Design review of a nanobody against a PqqD family protein

The target was a PqqD family protein from Candidatus Competibacteraceae.

Target sequence: MIHKNSILIASNDQVSADLAPETSENMVVLSLADGIYYELKDVAARVWSLVQQPRPFQTVLDKILEEYDVDPARCENDLLALAEDLNRRGLLEITPNPASQASDFCKSQ

Starting nanobody, numbered sequentially along the chain: QVQLQESGGGLVQAGGSLRLSCAASGSIGRIKARTWYRQAPGKQREWVATMKPLGLLIYASSVEGRFTLSRDNAKNTVYLQMNSLKPEDTAVYYCNLENDDGNYWGQGTQVTVSS

Folding the sequences together gives this model.
């Protein structure tokens, strides 16, 4: 489950290369866990570059909406689906907001 | 209702290339995925490649680096460019479209790679 403050970061279980360095609109990712080949183009490539550093989901969404001429509601839904798919495939880690997580930990005991 | 039409199959020698097309028509709606599968005689259907929104393209390891997905949005068509074809690529290739209503299948197109 992804919240606006969820932190997105690329997994270490992959190797990637930028096939279009001038524009960063075409990335190749090889999953080291399952050997599946991924190609990320256009928006997905930009998302991938953004999450090479830890970033809140909302920060990634805001960046994409600033840089691409896309419908905001459709983009948010597609970005949620992309992040969930990459996470399910072991390419993207998703963690709770640290402030929210600290509160939840106090409740567990 | 979505209708899918595959084309571009045929006979080609090993090392050759083919481009498959999958044209979609009808009430397409919001596409979740466009996928190619293949099935060789006597074998189970094998996933080949999937295109998802925002430009996520996923390839089976057996076709990595040799097959490339692309699309023409004006024609609602996805393509599978198949290069460096091998006899083991011989199969009937099927396309699938997933939207909010379900999954739709084409009739298949035969690809035969001779040695």
């Amino acid at each position: 489950m992804i919240h606006k403050n969820s932190i997105l970061i690329a997994s270490n279980d992959q190797v990637s290369a930028d096939l279009a360095p001038e524009t960063s609109e075409n990335m190749v990712v090889l999953s080291l866990a399952d050997g599946i080949y991924y190609e990320l183009k256009d928006v997905a490539a930009r998302v991938w570059s953004l999450v090479q550093q830890p970033r809140p989901f909302q920060t990634v969404l805001d960046k994409i909406l600033e840089e691409y001429d896309v419908d905001p509601a459709r983009c948010e839904n597609d970005l949620l689906a992309l992040a969930e798919d990459l996470n399910r495939r072991g390419l993207l880690e998703i963690t709770p907001n640290p402030a929210s997580q600290a509160s939840d930990f106090c409740k567990s005991q | 209702q979505v209708q899918l039409q595959e084309s571009g199959g045929g006979l080609v020698q090993a090392g050759g290339s083919l481009r498959l097309s999958c044209a979609a028509s009808g009430s397409i709606g919001r596409i979740k995925a466009r996928t190619w599968y293949r099935q060789a005689p006597g074998k189970q259907r094998e996933w080949v490649a999937t295109m998802k929104p925002l430009g996520l393209l996923i390839y089976a390891s057996s076709v990595e680096g040799r097959f490339t997905l692309s699309r023409d949005n004006a024609k609602n068509t996805v393509y599978l460019q198949m290069n460096s074809l091998k006899p083991e690529d011989t199969a009937v290739y099927y396309c699938n479209l997933e939207n909010d209503d379900g999954n739709y299948w084409g009739q298949g197109t035969q690809v035969t790679v001779s040695s």

All structures and binding changes described here were predicted by computation, and none was observed in an experiment.

The first design put phenylalanine in place of Leu56 and arginine in place of Ile58, both in the binder's CDR2. Leu56 had touched target Leu40 and Leu82, and Ile58 had rested against target Tyr38 and Arg89. In prediction, this mutant looked like a step backward. Phe56 also reached target Tyr38, Asp85, Leu86 and Arg89, but Arg58 brought a positive charge close to Arg89, and binder Tyr59 lost its contacts with target Tyr37. Repulsion may have outweighed the extra packing.

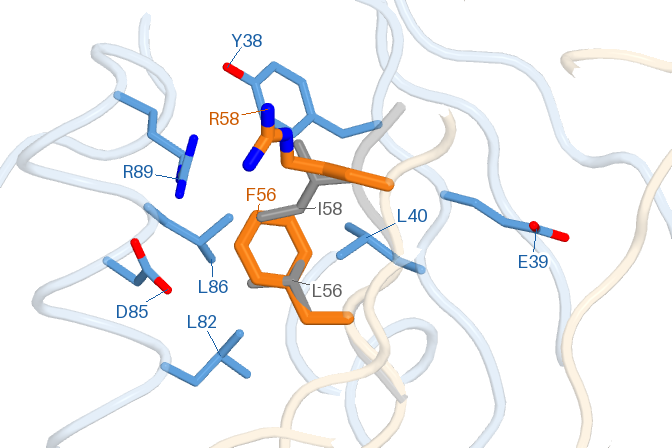
Phenylalanine in place of Leu56 and arginine in place of Ile58, with old side chains gray, new ones orange and target residues, including Tyr38, Leu82 and Arg89, blue. Here and below, any dashes link polar atoms that lie close in one sampled model; a bond that most other predictions lack is treated as absent in the text.

Next came aspartate in place of Lys52, a CDR2 residue that formed a salt bridge with target Asp85 and lay near target Arg88 and Arg89. Taken alone, this variant was predicted to bind far less tightly than the starting design. It could not be placed reliably on the target, so repulsion from Asp85 was only a possible cause.

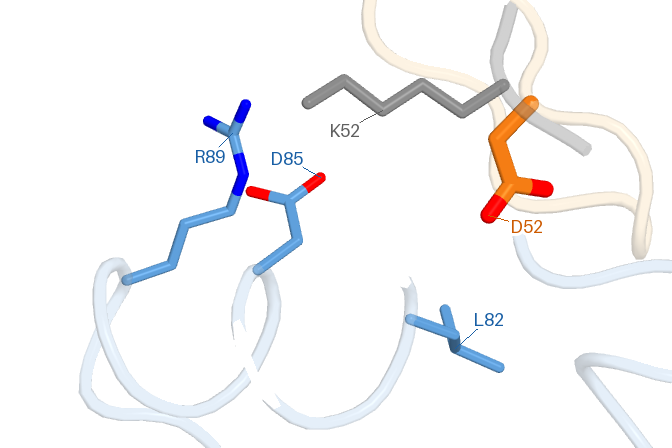
Aspartate in place of Lys52, with target Leu82, Asp85 and Arg89.

The third design combined phenylalanine in place of Leu56, valine in place of Leu57 and threonine in place of Asp101. Leu56 had touched the two target leucines, Leu57 had lain against target Glu39 and Lys41, and Asp101 in CDR3 had no steady contact. Where these mutations were made, predicted affinity climbed, and this became the current lead. Phe56 again spread across the patch from target Tyr38 to Arg89, Val57 kept a backbone hydrogen bond to Glu39, and binder Leu54 gained one to target Val43. Thr101 found no steady partner. Fuller packing by the ring was a plausible reason, though no mutation was isolated.

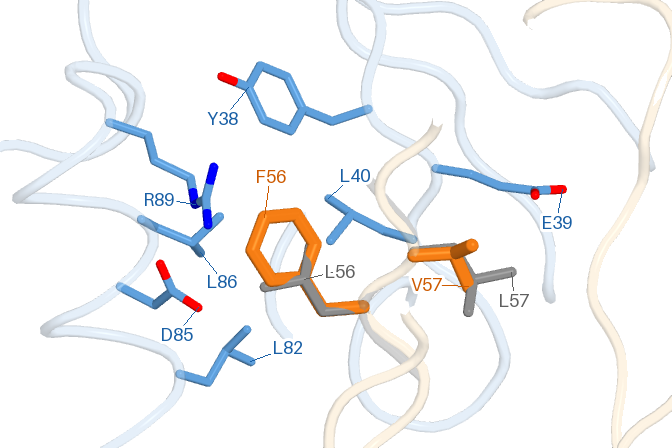
Phenylalanine in place of Leu56 and valine in place of Leu57, with target Tyr38, Glu39, Leu40 and Leu82.

In CDR1, glutamate went in place of Arg30, which had formed a salt bridge with target Asp78. The computed outcome was a gain in binding, and the mutation was carried forward. Glu30 lay against target Arg74, which also hydrogen bonded to the backbone of binder Ile31. An acid probably suited the neighbourhood of Arg74 better than another arginine did.

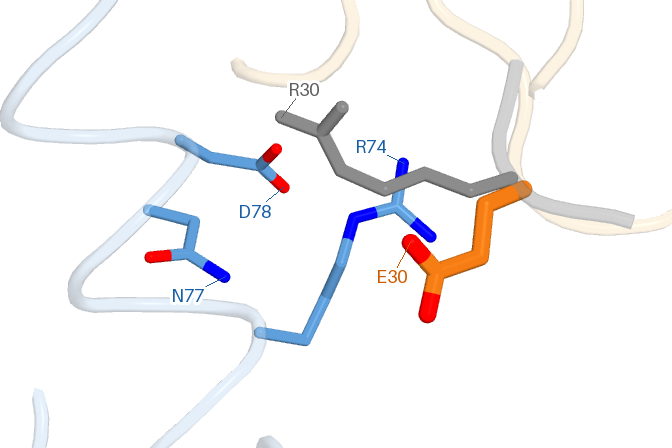
Glutamate in place of Arg30, with target Arg74, Asn77 and Asp78.

The following design put arginine back in place of Glu30, leucine in place of Phe56 and leucine in place of Val57. The outgoing residues had touched target Arg74, the patch around Leu82, and Glu39 and Lys41, respectively. Relative to the current lead, it was predicted to bind worse. Leu56 reached only target Leu40 and Leu82, and the hydrogen bonds to target Arg74 and Val43 disappeared. Binder Tyr59 regained target Tyr37, apparently too little to compensate.

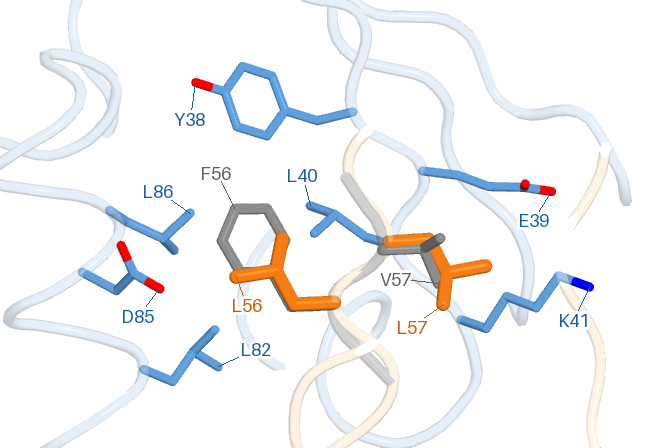
Leucine in place of both Phe56 and Val57, with target Glu39, Leu40, Lys41 and Leu82.

Glutamate was then tried in place of Lys52, the salt bridge partner of target Asp85. Honestly, the modelled mutant looked like a wash, and it was not kept. Glu52 exchanged the bridge for a like charge near Asp85 at no evident cost, which the contacts did not explain. Charge alone therefore seemed unlikely to account for the aspartate result; side chain length or the different parent design may have mattered.

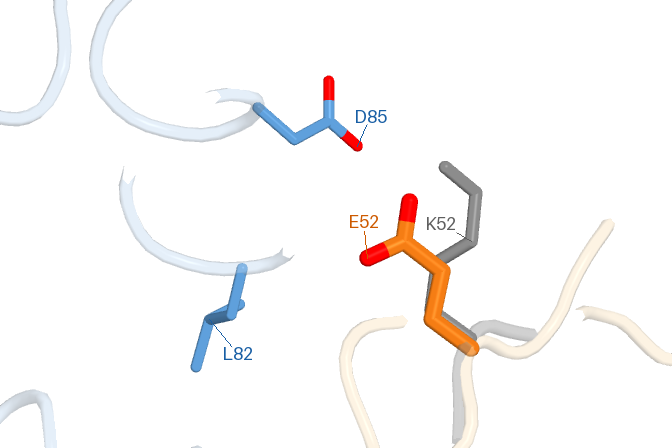
Glutamate in place of Lys52, with target Leu82 and Asp85.

Another design paired glutamine in place of Ile58, which touched target Tyr38 and Arg89, with aspartate in place of Asn99, a CDR3 residue without a steady contact. This variant was expected to bind about as tightly as the current lead, which stayed. Gln58 held on to Tyr38 and hydrogen bonded to Arg89, perhaps an even trade for lost packing, while Asp99 stayed unengaged.

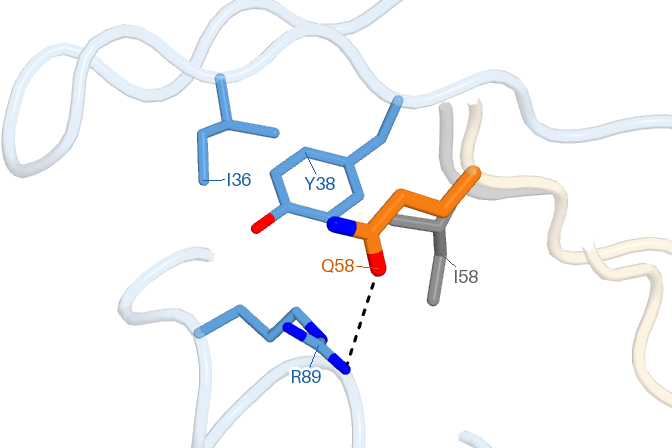
Glutamine in place of Ile58, with target Ile36, Tyr38 and Arg89.

Tyrosine in place of Phe56 came with proline in place of Tyr59. Phe56 had covered the patch around target Leu82, and Tyr59, also in CDR2, had hydrogen bonded to target Glu39. With both mutations made, predicted affinity fell sharply. Tyr56 kept most of the packing and hydrogen bonded to target Arg89, while Pro59 gave up Glu39 and touched target Ile36. New polar contacts elsewhere did not rescue the design. The added hydroxyl, the lost bond or proline's constrained backbone could each have been responsible.

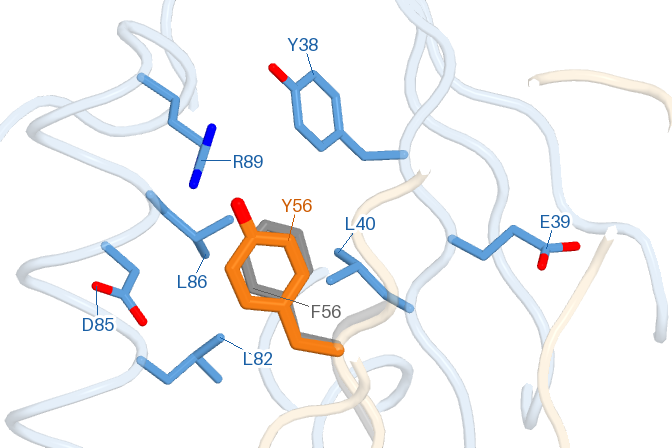
Tyrosine in place of Phe56, with target Tyr38, Leu40, Leu82 and Arg89.

The ninth design had tyrosine in place of Lys52, histidine in place of Pro53 and glutamine in place of Tyr59. These CDR2 residues had contacted target Asp85, Asp78 and Glu39, respectively. The predicted outcome was a large loss of binding. No dependable arrangement of the complex emerged; adding two rings while removing a proline might have distorted the loop.

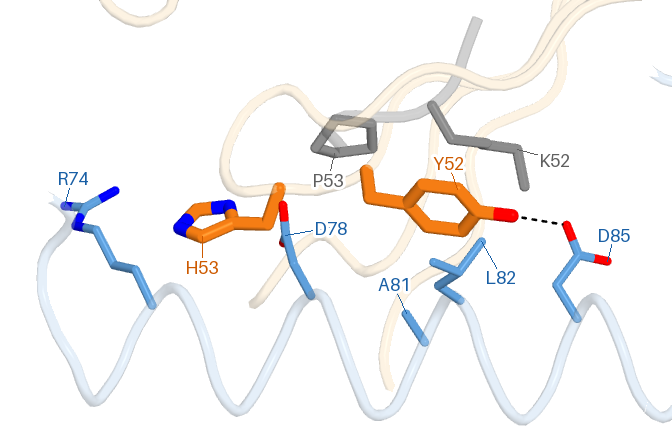
Tyrosine in place of Lys52 and histidine in place of Pro53, with target Asp78, Leu82 and Asp85.

Glutamine in place of Ile58, the neighbour of target Tyr38 and Arg89, was then tested by itself. Relative to the current lead, it was predicted to bind about the same, and it was set aside. Gln58 kept both contacts and added a hydrogen bond to Arg89, suggesting that a neutral polar side chain served as well here as a hydrophobic one.

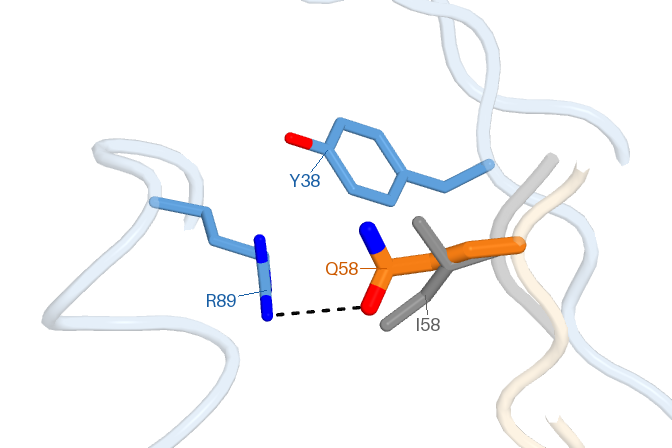
Glutamine in place of Ile58, with target Tyr38 and Arg89.

Arginine went in place of Phe56, whose ring had touched target Tyr38, Leu40, Leu82, Asp85, Leu86 and Arg89. In the prediction, this mutant looked like a long step backward. Its position on the target was uncertain, but a positive charge among three leucines and beside Arg89 was a likely cause.

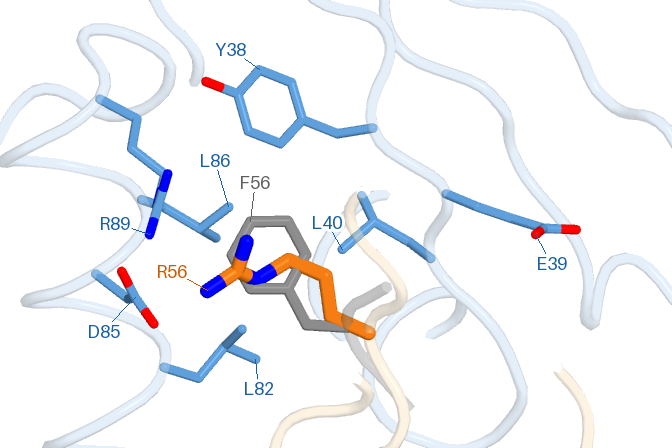
Arginine in place of Phe56, laid onto the earlier design's pose, with target Leu40, Leu82, Leu86 and Arg89.

The next design put aspartate in place of Glu30, which lay against target Arg74, and asparagine in place of Gly55, whose CDR2 backbone bonded to that of target Lys41. Taken together, the pair was predicted to bind far less tightly than the current lead. Asp30 formed a salt bridge with Arg74, and Asn55 kept the backbone bond and added a hydrogen bond to target Asp42. However, binder Leu54 lost its bond to target Val43, and binder Phe56 and Val57 lost packing against target Arg89 and Lys41. A side chain at position 55 may have strained the loop, though that mutation was not tested alone.

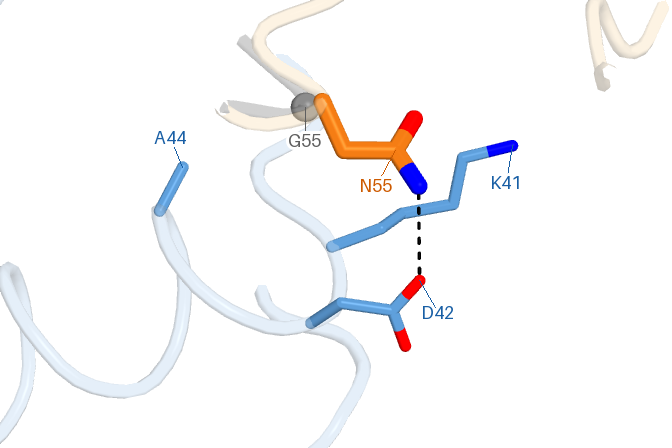
Asparagine in place of Gly55, with target Lys41, Asp42 and Ala44.

Glutamate in place of Lys52 was then combined with glutamine in place of Ile58. Lys52 had bridged to target Asp85, and Ile58 had touched target Tyr38 and Arg89. Where both were made, modelled affinity climbed, and this design became the current lead. Glu52 rested against Asp85 despite their like charges, Gln58 kept both neighbours, and binder Ile31 lost its bond to target Arg74. Each mutation alone had been neutral, and the contacts did not explain their joint gain.

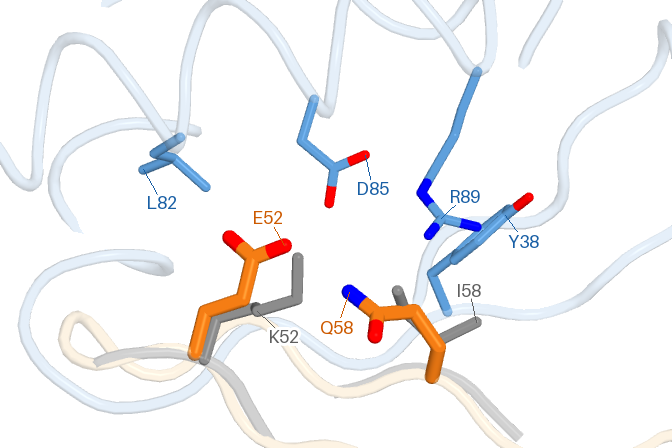
Glutamate in place of Lys52 and glutamine in place of Ile58, with target Tyr38, Asp85 and Arg89.

Glutamate next went in place of Tyr59, which had hydrogen bonded to target Glu39. The computed outcome was a large loss of binding. Glu59 set its negative charge near Glu39, and binder Met51 lost contact with target Lys41. Exchanging a hydrogen bond for repulsion probably did the damage.

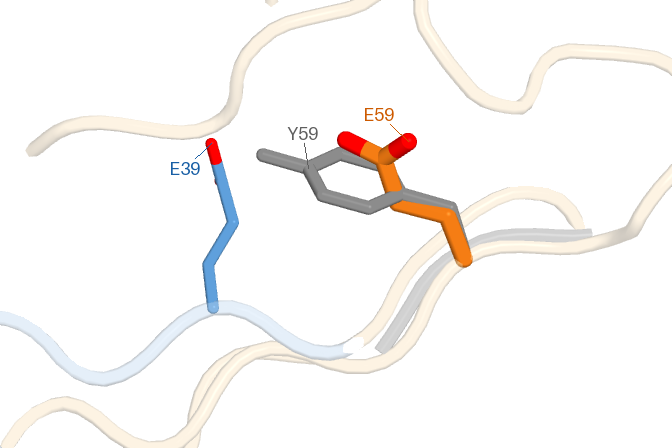
Glutamate in place of Tyr59, with target Glu39.

Proline in place of Glu30 was paired with histidine in place of Leu54. Glu30 by now only grazed target Arg74, whereas Leu54 in CDR2 sat among target Val43, Ala44, Asp78, Leu79 and Leu82, with backbone bonds to the first two. Relative to the current lead, the design was predicted to bind far worse. No clear binding mode was found. A polar ring may have suited that largely hydrophobic pocket poorly, although the proline could also have contributed.

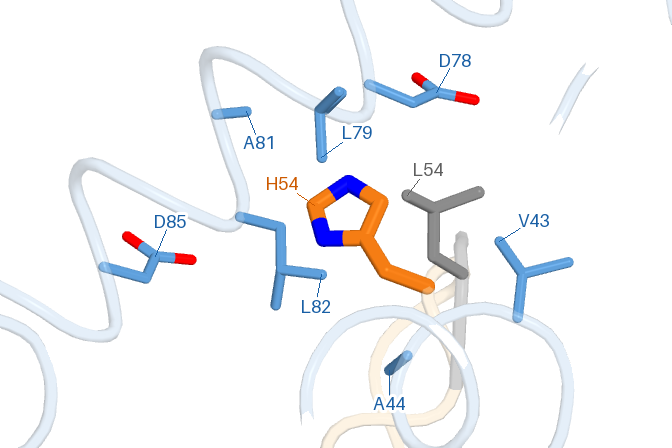
Histidine in place of Leu54, with target Val43, Ala44, Leu79 and Leu82.

Another design put leucine in place of Glu52, histidine in place of Leu54 and isoleucine in place of Gly55. On the target, these had engaged Asp85, the Val43 pocket and the Lys41 backbone. The modelled mutant looked like a major step backward. It gave no trustworthy contacts, so crowding of the loop remained a guess.

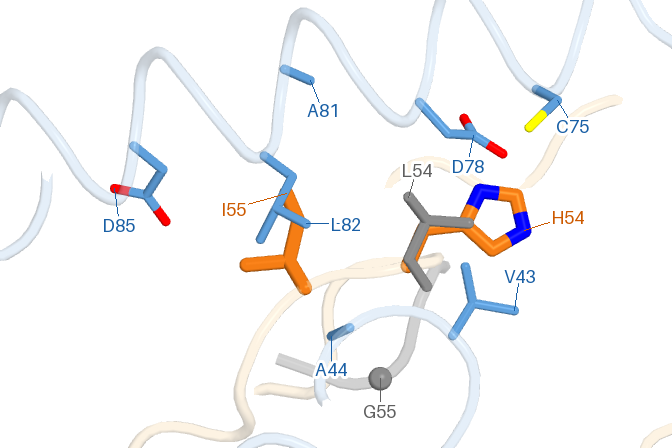
Histidine in place of Leu54 and isoleucine in place of Gly55, laid onto the earlier design's pose, with target Val43, Ala44, Asp78 and Leu82.

Histidine in place of Pro53 came with tryptophan in place of Leu54 and glutamine in place of Val57. Pro53 had touched target Asp78, Leu54 had filled its pocket, and Val57 had lain along target Glu39 and Lys41. As a set, these mutations were expected to leave binding far weaker than in the current lead. The placement was again unreliable. Tryptophan may have been too large for the pocket, but its effect could not be separated from the others.

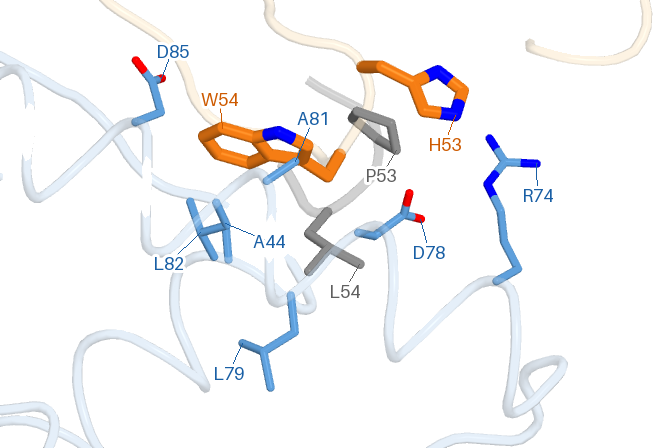
Tryptophan in place of Leu54 and histidine in place of Pro53, with target Ala44, Asp78, Leu79 and Leu82.

The best design overall was the thirteenth, which carried Glu30, Glu52, Phe56, Val57, Gln58 and Thr101. It had a confidently modelled interface and was predicted to bind far better than the starting nanobody.

Final sequence: QVQLQESGGGLVQAGGSLRLSCAASGSIGEIKARTWYRQAPGKQREWVATMEPLGFVQYASSVEGRFTLSRDNAKNTVYLQMNSLKPEDTAVYYCNLENDTGNYWGQGTQVTVSS

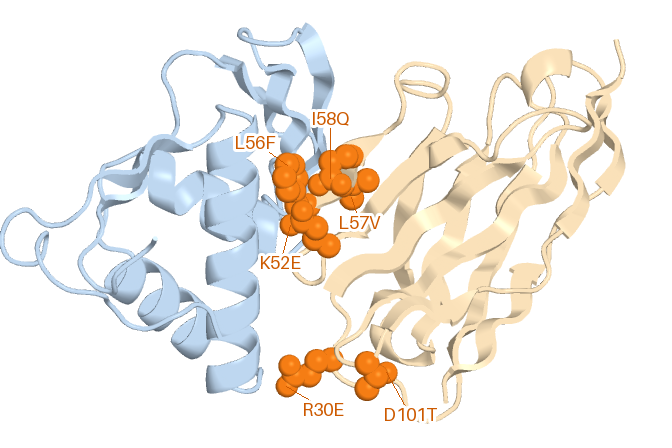
The whole final complex, with the target pale blue, the binder pale orange and side chains that differ from the start as orange spheres.

The predictions favored an interface carried by CDR2, with the backbone of binder residues 54, 55 and 57 hydrogen bonded to target Val43, Ala44, Lys41 and Glu39. They favored leucine at binder position 54 and phenylalanine at 56 against the hydrophobic surface around target Leu82, valine alongside at 57, and tyrosine at 59 to bond with target Glu39. Glutamate was preferred to arginine at 30, while glutamate at 52 and glutamine at 58 helped only together. Framework residues Glu64, Leu69 and Arg71 added polar contacts to target Tyr37, Lys41 and Asp42.

The predictions argued directly against arginine at binder position 56, glutamate at 59 and, in the starting design, aspartate at 52. Arginine at 58 and every replacement of Pro53, Leu54 or Gly55 also fared poorly, though always alongside other mutations. Keeping the loop's shape and hydrophobic packing appeared to matter more than adding polar contacts around it.